Nanobody design against restriction endonuclease subunit S

The target is bacterial restriction endonuclease subunit S, possibly a single domain of it.

Target sequence: GEIGELTSSKRIYLSDYVDDGIPFYRGKEISELKQKIQPKDILYISSQLYNEYKIRYGVPEINDILITAVGTLGNILVIKNKEPFYFKDGNLIWFKNIIFDSNFVAYLLEINKKGIELSAIGSSQKALTMVELKKLSFQFPSIAEQNKIASFLLLVDER

Starting nanobody, numbered sequentially along the chain: EVQLVESGGGLVQPGGSLRLSCAASGRTSSTAAVGWYRQAPGKGRELVAGIIVLGDRIGYADSVKGRFTISRDNAKNTLYLQMNSLRPEDTAVYYCAFIILLTGGGSFSLEDYWGQGTLVTVSS

Here is the predicted structure of the unmutated complex.
């Protein structure tokens, strides 16, 4: 069955940006975070807007996955801390409510990137990428099987 | 089917070195991860060094960082563990493990394969 929900953020407009507040990440910042680079010159939205969206739509939470999807699948980031942020629609796919180990899910997405990208060739990039990711999410192994590789993921990705 | 044979264990003095080998045979083309576990008497198995094959991501347990080095020879289908500056607490049976990703039948599955182990004793 489906192991989570693939969706996107709600759009944030230029008029919604503030000088200081809740971080608002674009694909660039997600790529930097994946590489363990501290983002600089980031955008912000107000705490009021963030809290409104949290109640209405939900916001990214620990163990959700963000995926950059510009033409091809790029970075796959598992959210590891509680610090609030929101993110730009368009080029980011949000995998939430994941019922398996998120590190393992991210690993399976990593090893299947080429297959997903090839399936999306010749189509609307984000929409078809979402469809192919959804199909893959129904194919994920049981929790017991995921545990076989979880220790390796912790060993290589830890700090 | 994958068969794994460890070798290179033995008795060594503290501060000494050993190189463990794990020769793999059978179907290893879909290997997701490879690593070395150890099990000291009366303790559980612990992963001490591992490689996630995609992207060649390598990790070590804190207890062995800087002393142990994991490596692969793909042409010989062999996994190695170079163990330097050995300590009495490194005494254990060492096992290699291969984790194979199976993608047939409409779903992913993982199969783990283990060797029989090789004993390392660090004692003066």
């Amino acid at each position: 069955g489906e192991i989570g929900e693939l969706t996107s953020s709600k759009r944030i407009y230029l008029s919604d940006y503030v000088d200081d507040g809740i971080p608002f990440y674009r694909g660039k910042e997600i790529s930097e975070l994946k590489q363990k680079i501290q983002p600089k010159d980031i955008l912000y939205i107000s705490s009021q807007l963030y809290n409104e969206y949290k109640i209405r739509y939900g916001v990214p939470e620990i163990n959700d996955i963000l995926i950059t999807a510009v033409g091809t699948l790029g970075n796959i980031l598992v959210i590891k801390n509680k610090e609030p942020f929101y993110f730009k629609d368009g080029n980011l796919i949000w995998f939430k409510n994941i019922i398996f180990d998120s590190n393992f899910v991210a690993y399976l997405l990593e090893i299947n990137k080429k297959g997903i990208e090839l399936s999306a060739i010749g189509s609307s990039q984000k929409a078809l990428t979402m469809v192919e990711l959804k199909k893959l999410s129904f194919q994920f192994p049981s929790i017991a099987e995921q545990n076989k590789i979880a220790s390796f993921l912790l060993l290589v990705d830890e700090r | 089917e994958v068969q794994l044979v460890e070798s290179g264990g033995g008795l060594v003095q503290p501060g000494g070195s050993l190189r463990l080998s794990c020769a793999a045979s059978g179907r290893t083309s879909s290997t997701a991860a490879v690593g070395w576990y150890r099990q000291a008497p009366g303790k559980g198995r612990e992963l001490v060094a591992g490689i996630i094959v995609l992207g060649d991501r390598i990790g070590y347990a804190d207890s062995v960082k800087g002393r142990f080095t994991i490596s692969r020879d793909n042409a010989k289908n062999t996994l190695y563990l170079q163990m330097n500056s050995l300590r009495p607490e490194d005494t254990a049976v060492y096992y290699c493990a291969f984790i194979i990703l199976l993608t047939g039948g409409g779903s992913f599955s993982l199969e783990d394969y283990w060797g029989q182990g090789t004993l390392v004793t660090v004692s003066s």

All structures and binding outcomes here are computed predictions, and none comes from an experiment.

With p.Ile51Arg + p.Ile58Tyr, both in the nanobody's CDR2, the modelled interaction stays about the same. The starting design has no reliable pose, and in this candidate Arg51 only grazes target Phe152 while Tyr58 grazes target Val156. The start remains the incumbent, the best design so far.

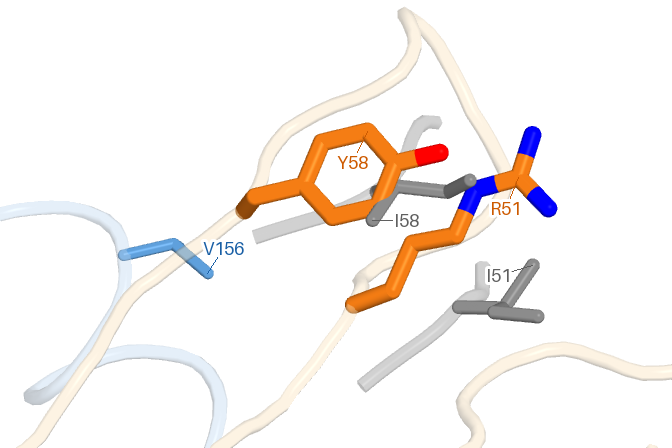
p.Ile51Arg + p.Ile58Tyr near target Val156, with old side chains gray, new ones orange and target residues blue. These views use one predicted model apiece and draw its polar contacts as dashes; the discussion ignores those that don't recur across predictions.

The CDR3 pair p.Phe108Thr + p.Asp112Arg weakens the modelled interaction. It shrinks an aromatic side chain and reverses a charge, but neither design docks convincingly, so contacts cannot explain the loss.

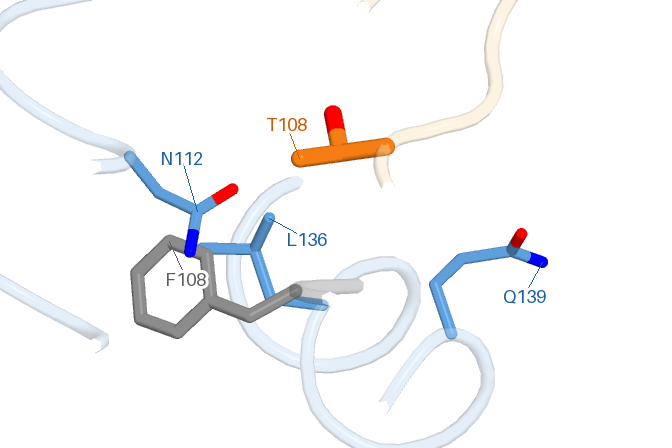
p.Phe108Thr near target Asn112, Leu136 and Gln139, with the old binder overlaid on the new pose.

For p.Ile99Thr + p.Gly106Ile, also in CDR3, the modelled interaction is weaker. One site becomes more polar and the other gives up a flexible glycine, with no dependable pose to show which matters.

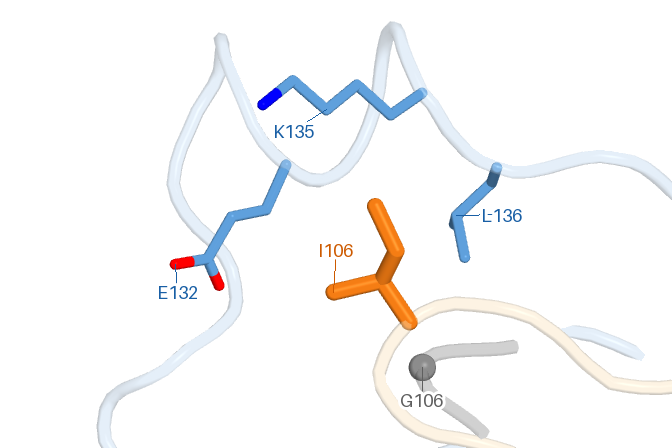
p.Gly106Ile near target Glu132, Lys135 and Leu136, with the old binder overlaid on the new pose.

Combining p.Val34Ile + p.Ile52Gln weakens the modelled interaction. CDR1 gains a methyl group and CDR2 trades a hydrophobic side chain for an amide, while the placement stays uncertain.

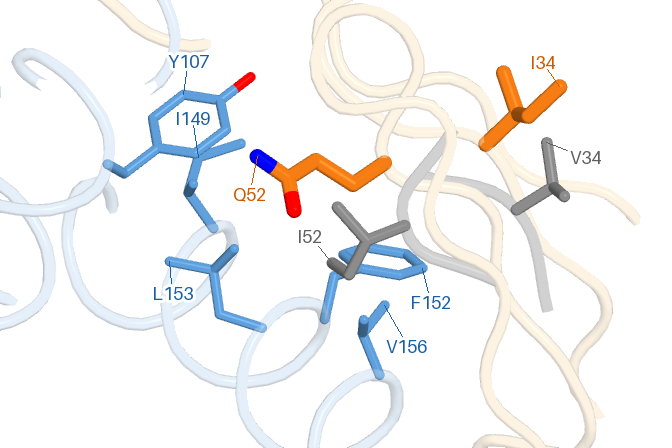
p.Val34Ile + p.Ile52Gln near target Tyr107, Ile149, Phe152, Leu153 and Val156.

The candidate p.Ala33Glu + p.Ile99Leu has a weaker modelled interaction. It puts a charge in CDR1 and reshapes a CDR3 side chain, and yields no trustworthy contacts.

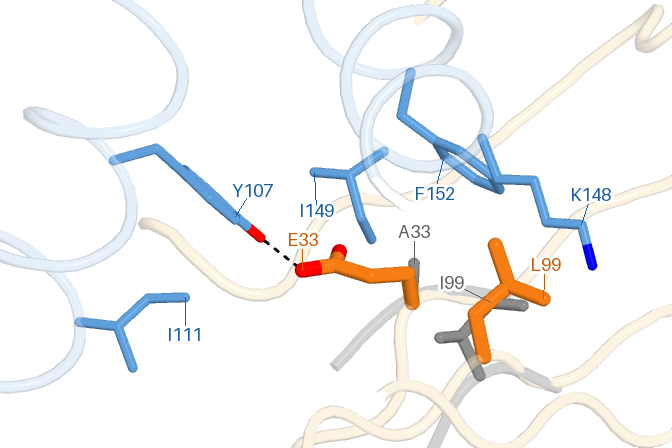
p.Ala33Glu + p.Ile99Leu near target Tyr107, Ile111, Lys148, Ile149 and Phe152, with the old binder overlaid on the new pose.

After p.Gly106Ser + p.Asp112Glu, the modelled interaction is essentially unchanged. Both CDR3 replacements are mild, the second keeping its negative charge. The pose is unresolved and neither is kept.

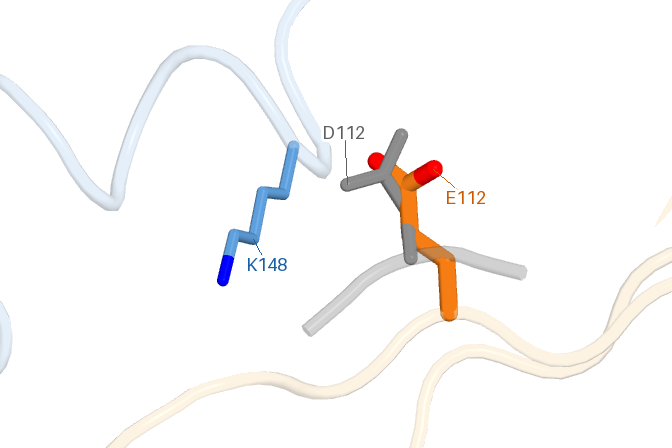
p.Asp112Glu near target Lys148.

With p.Val34Pro + p.Asp112Gly, the modelled interaction gets weaker. Proline restricts the CDR1 backbone and glycine loosens CDR3, so disturbed loop shape is possible, though no reliable pose supports this.

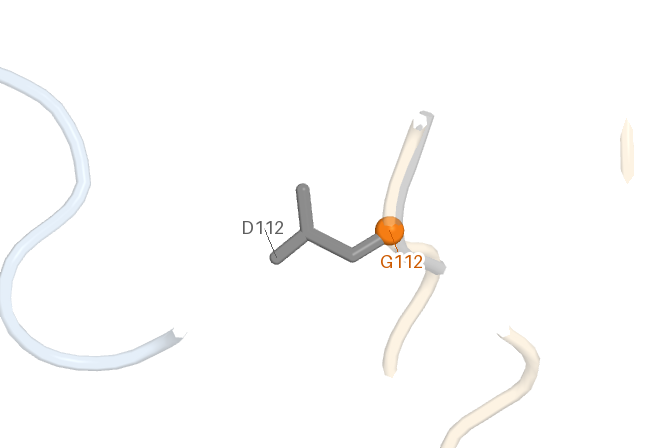
p.Asp112Gly, with the old binder overlaid on the new pose and no target residue close enough to draw.

In CDR2, p.Leu54Asn + p.Arg57Gly leaves the modelled interaction about level. Losing a hydrophobic side chain and a positive charge says little while the docking is undefined, and the incumbent stands.

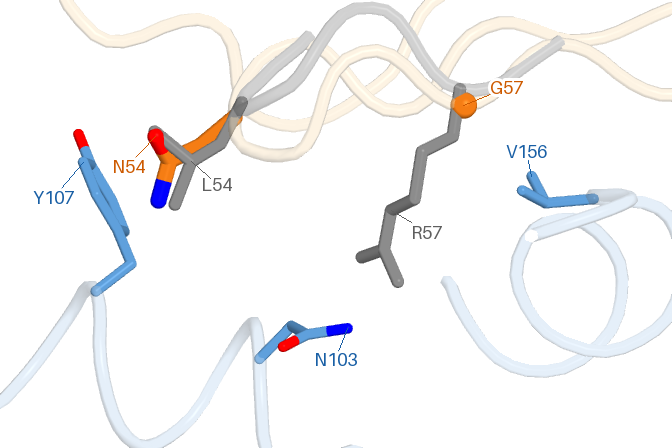
p.Leu54Asn + p.Arg57Gly near target Asn103, Tyr107 and Val156, with the old binder overlaid on the new pose.

The pair p.Ile58Leu + p.Leu101Gly weakens the modelled interaction. The CDR2 replacement is conservative, whereas the CDR3 one removes a whole side chain. Without a settled pose, neither can be singled out.

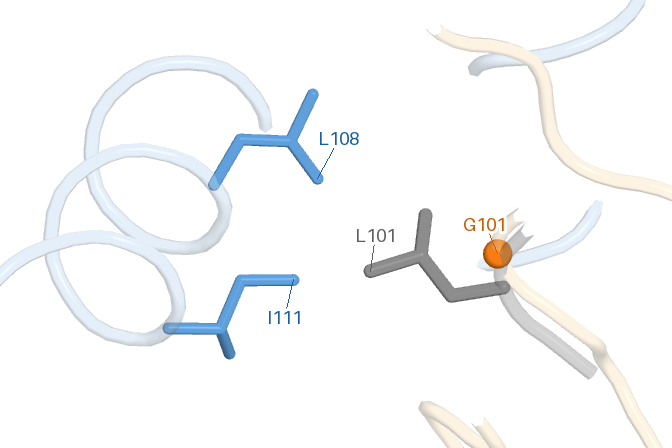
p.Leu101Gly near target Leu108 and Ile111.

For p.Gly35Leu + p.Gly106Ala, the modelled interaction is weaker. Glycines in CDR1 and CDR3 gain side chains that need room, but there are no credible contacts to interpret.

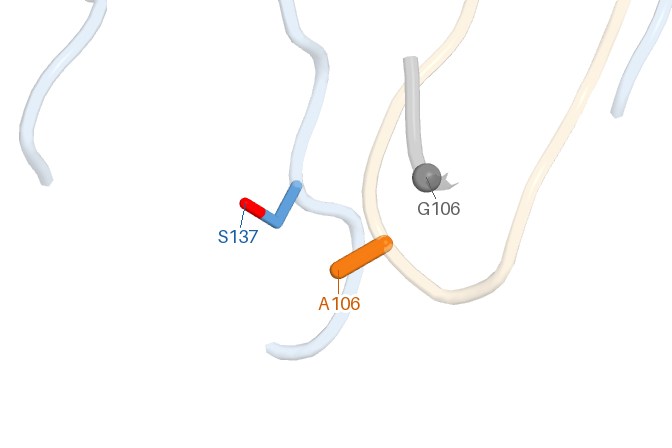
p.Gly106Ala near target Ser137.

Introducing p.Leu54Met + p.Leu110Arg gives a weaker modelled interaction. CDR2 stays hydrophobic while a CDR3 leucine becomes charged. The pose is again uncertain, and the start is still the incumbent.

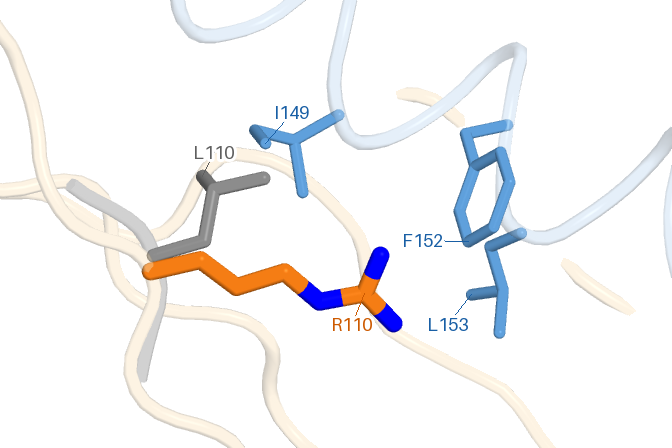
p.Leu110Arg near target Ile149, Phe152 and Leu153, with the old binder overlaid on the new pose.

With p.Ile52Val + p.Ser109Arg, the modelled interaction gets stronger. Where the start had no reliable pose, Val52 in CDR2 now rests against Phe152, Leu153 and Val156, a hydrophobic face of a target helix. Arg109 in CDR3 only brushes target Glu145. Nonpolar packing and charge attraction are both plausible contributors, and their effects cannot be separated. This candidate becomes the incumbent.

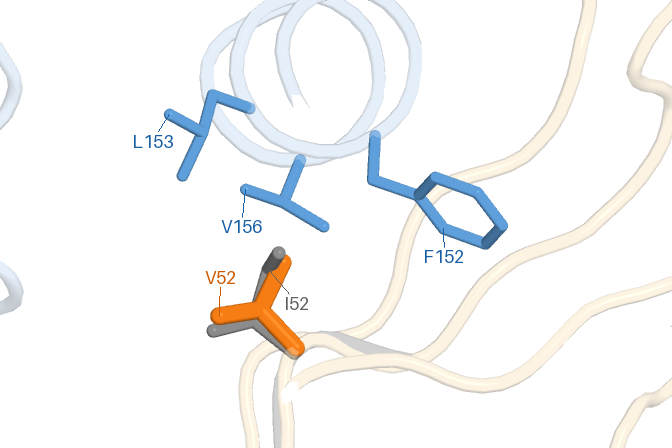
p.Ile52Val near target Phe152, Leu153 and Val156, with the old binder overlaid on the new pose.

Adding p.Ala32Ile + p.Leu54Pro strengthens the modelled interaction. In CDR1, Ala32 hardly reached target Phe104 and Ile149, whereas the larger Ile32 packs against both and against Tyr107. In CDR2, Pro54 keeps the leucine's contacts with target Asn103 and Tyr107 and adds Phe104. Elsewhere, binder Arg57 meets target Asn103 and binder Phe108 meets target Gln139, although Val52 loses target Leu153. Fuller coverage of the aromatic patch probably helps, and both replacements enter the incumbent.

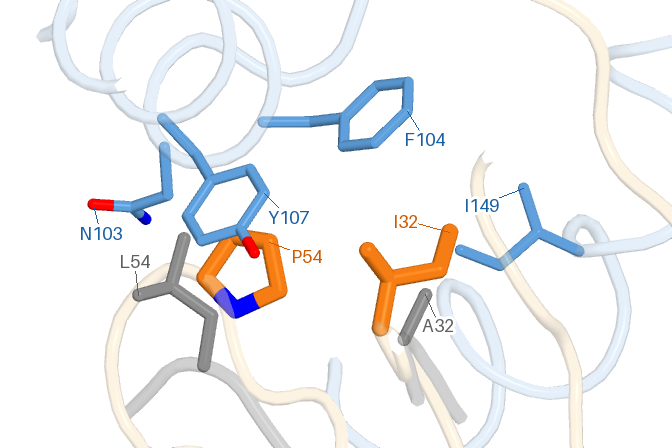
p.Ala32Ile + p.Leu54Pro near target Asn103, Phe104, Tyr107 and Ile149.

The CDR3 candidate p.Arg109Tyr + p.Leu110Gly has a weaker modelled interaction. In the incumbent, Arg109 lies against target Glu145, while Leu110 packs against target Phe104, Lys148 and Ile149 and hydrogen-bonds through its backbone to Glu145 and Lys148. Neither new residue holds a steady contact. Binder Phe108 also loses its backbone hydrogen bond with target Gln139 and its contact with Pro141, and binder Ala33 leaves target Ile149. The loop seems to lose its anchoring, which a new salt bridge from binder Asp112 to target Lys148 does not offset. The pair is dropped.

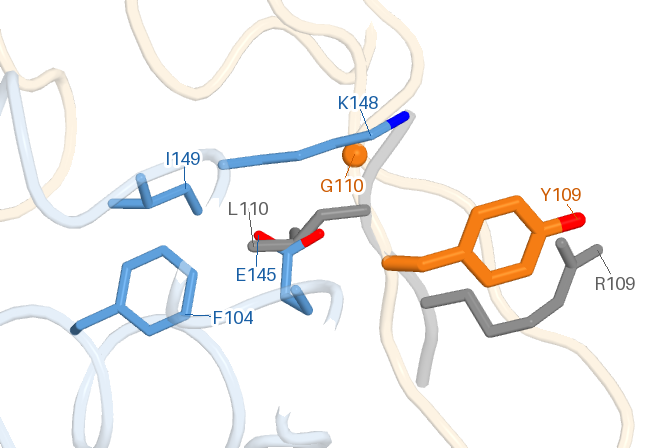
p.Arg109Tyr + p.Leu110Gly near target Phe104, Glu145, Lys148 and Ile149.

With p.Pro54Leu + p.Ser107Leu, the modelled interaction becomes much weaker. Leu54 retains target Tyr107 but loses Asn103 and Phe104, while Leu107 in CDR3 touches target Gln139 just as serine did. Binder Arg109 gains a salt bridge with target Glu145, and binder Leu110 reaches target Pro141. Losing the compact proline may spoil the fit of CDR2, but the contacts do not account for so large a drop, and Leu107 may share responsibility. The incumbent stays.

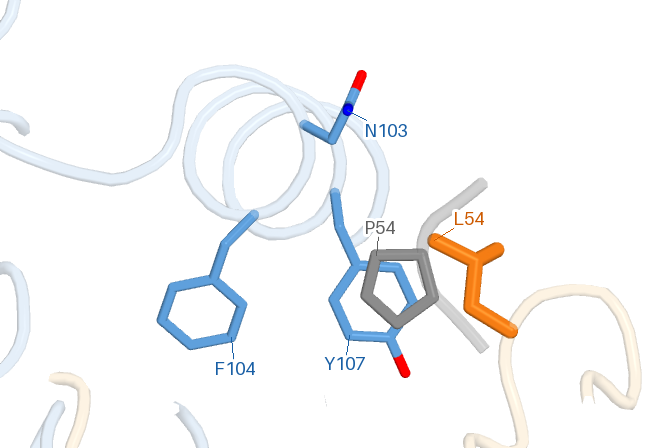
p.Pro54Leu near target Asn103, Phe104 and Tyr107.

For p.Val34Ile + p.Pro54Glu, the modelled interaction gets weaker. Ile34 skims target Phe152 as valine did, while Glu54 keeps only Tyr107 of proline's target partners. Since leucine loses the same contacts, proline's shape or rigidity may matter more here than hydrophobicity alone, though position 54 never changes on its own. Neither replacement is kept.

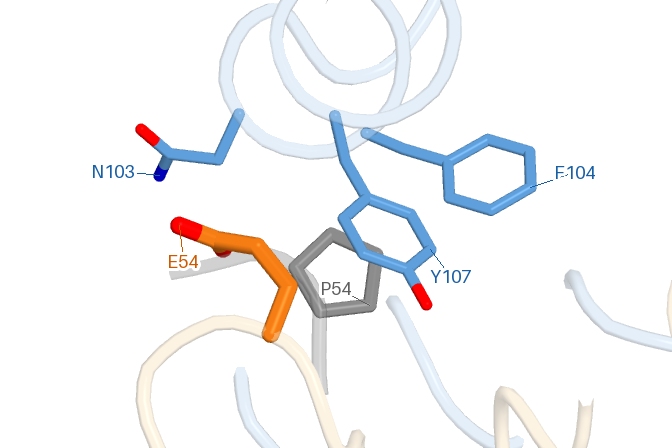
p.Pro54Glu near target Asn103, Phe104 and Tyr107.

The CDR2 pair p.Ile51Phe + p.Val52Phe makes the modelled interaction stronger. Phe51, like isoleucine, only grazes target Phe152. Val52 touched target Phe152 and Val156, whereas Phe52 gives up Phe152 and spans Phe104, Ile149, Leu153 and Val156. Binder Ile99 gains target Ile149 as binder Ile32 and Ala33 lose it, and binder Phe108 gains target Ile111. The broad ring at 52 plausibly fills hydrophobic space between target helices, although its effect is not isolated from that of Phe51. Both are kept.

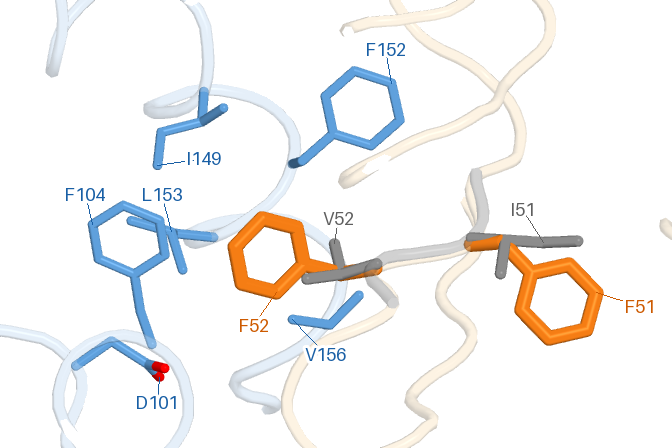
p.Ile51Phe + p.Val52Phe near target Asp101, Phe104, Ile149, Phe152, Leu153 and Val156.

The best design overall carries p.Ala32Ile + p.Ile51Phe + p.Val52Phe's phenylalanine (p.Ile52Phe relative to the start), together with p.Leu54Pro + p.Ser109Arg. Its modelled interaction is far stronger than that of the start, and its interface is predicted with moderate confidence.

Final sequence: EVQLVESGGGLVQPGGSLRLSCAASGRTSSTIAVGWYRQAPGKGRELVAGFFVPGDRIGYADSVKGRFTISRDNAKNTLYLQMNSLRPEDTAVYYCAFIILLTGGGSFRLEDYWGQGTLVTVSS

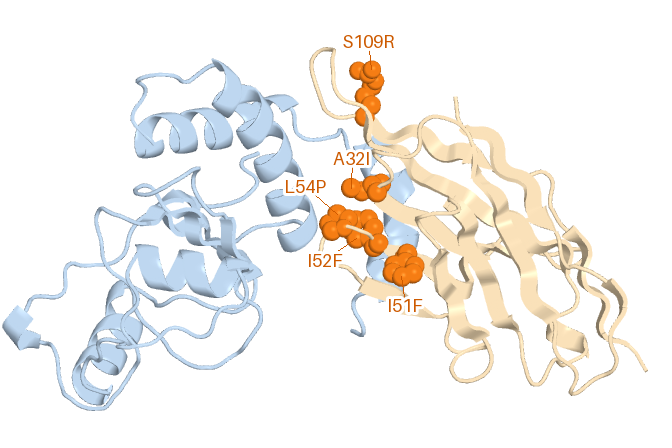
The final complex, with the target pale blue, the binder pale orange and side chains that differ from the start as orange spheres.

The predictions favor a binder that covers the target's hydrophobic helical surface, around Phe104, Tyr107, Ile149, Phe152, Leu153 and Val156, with nonpolar side chains. In the nanobody, that means a branched aliphatic residue at 32, an aromatic ring at 52 and proline at 54. Binder Ala33, Ile99 and the framework residues Tyr37 and Leu47 gather around target Phe152, while binder Val53 and Leu101 add to the cover on target Tyr107.

At the edges, the model favors retaining binder Arg57, which forms salt bridges with target Asp101 and Asp157. In CDR3, Phe108 packs against target Leu108, Ile111 and Pro141 and bonds backbone to backbone with Gln139, and Leu110 combines packing on target Ile149 with backbone hydrogen bonds to Glu145 and Lys148. Binder Phe51 and Arg109 arrive in successful pairs but have no clear role in the final interface.

The predictions disfavor exchanging binder Pro54 for leucine or glutamate, stripping the hydrophobic side chains from binder positions 101, 108 or 110, and placing polar or charged residues at 33, 52 or 99. These cautions all rest on paired replacements, many without a reliable pose, so they are tentative for any single position.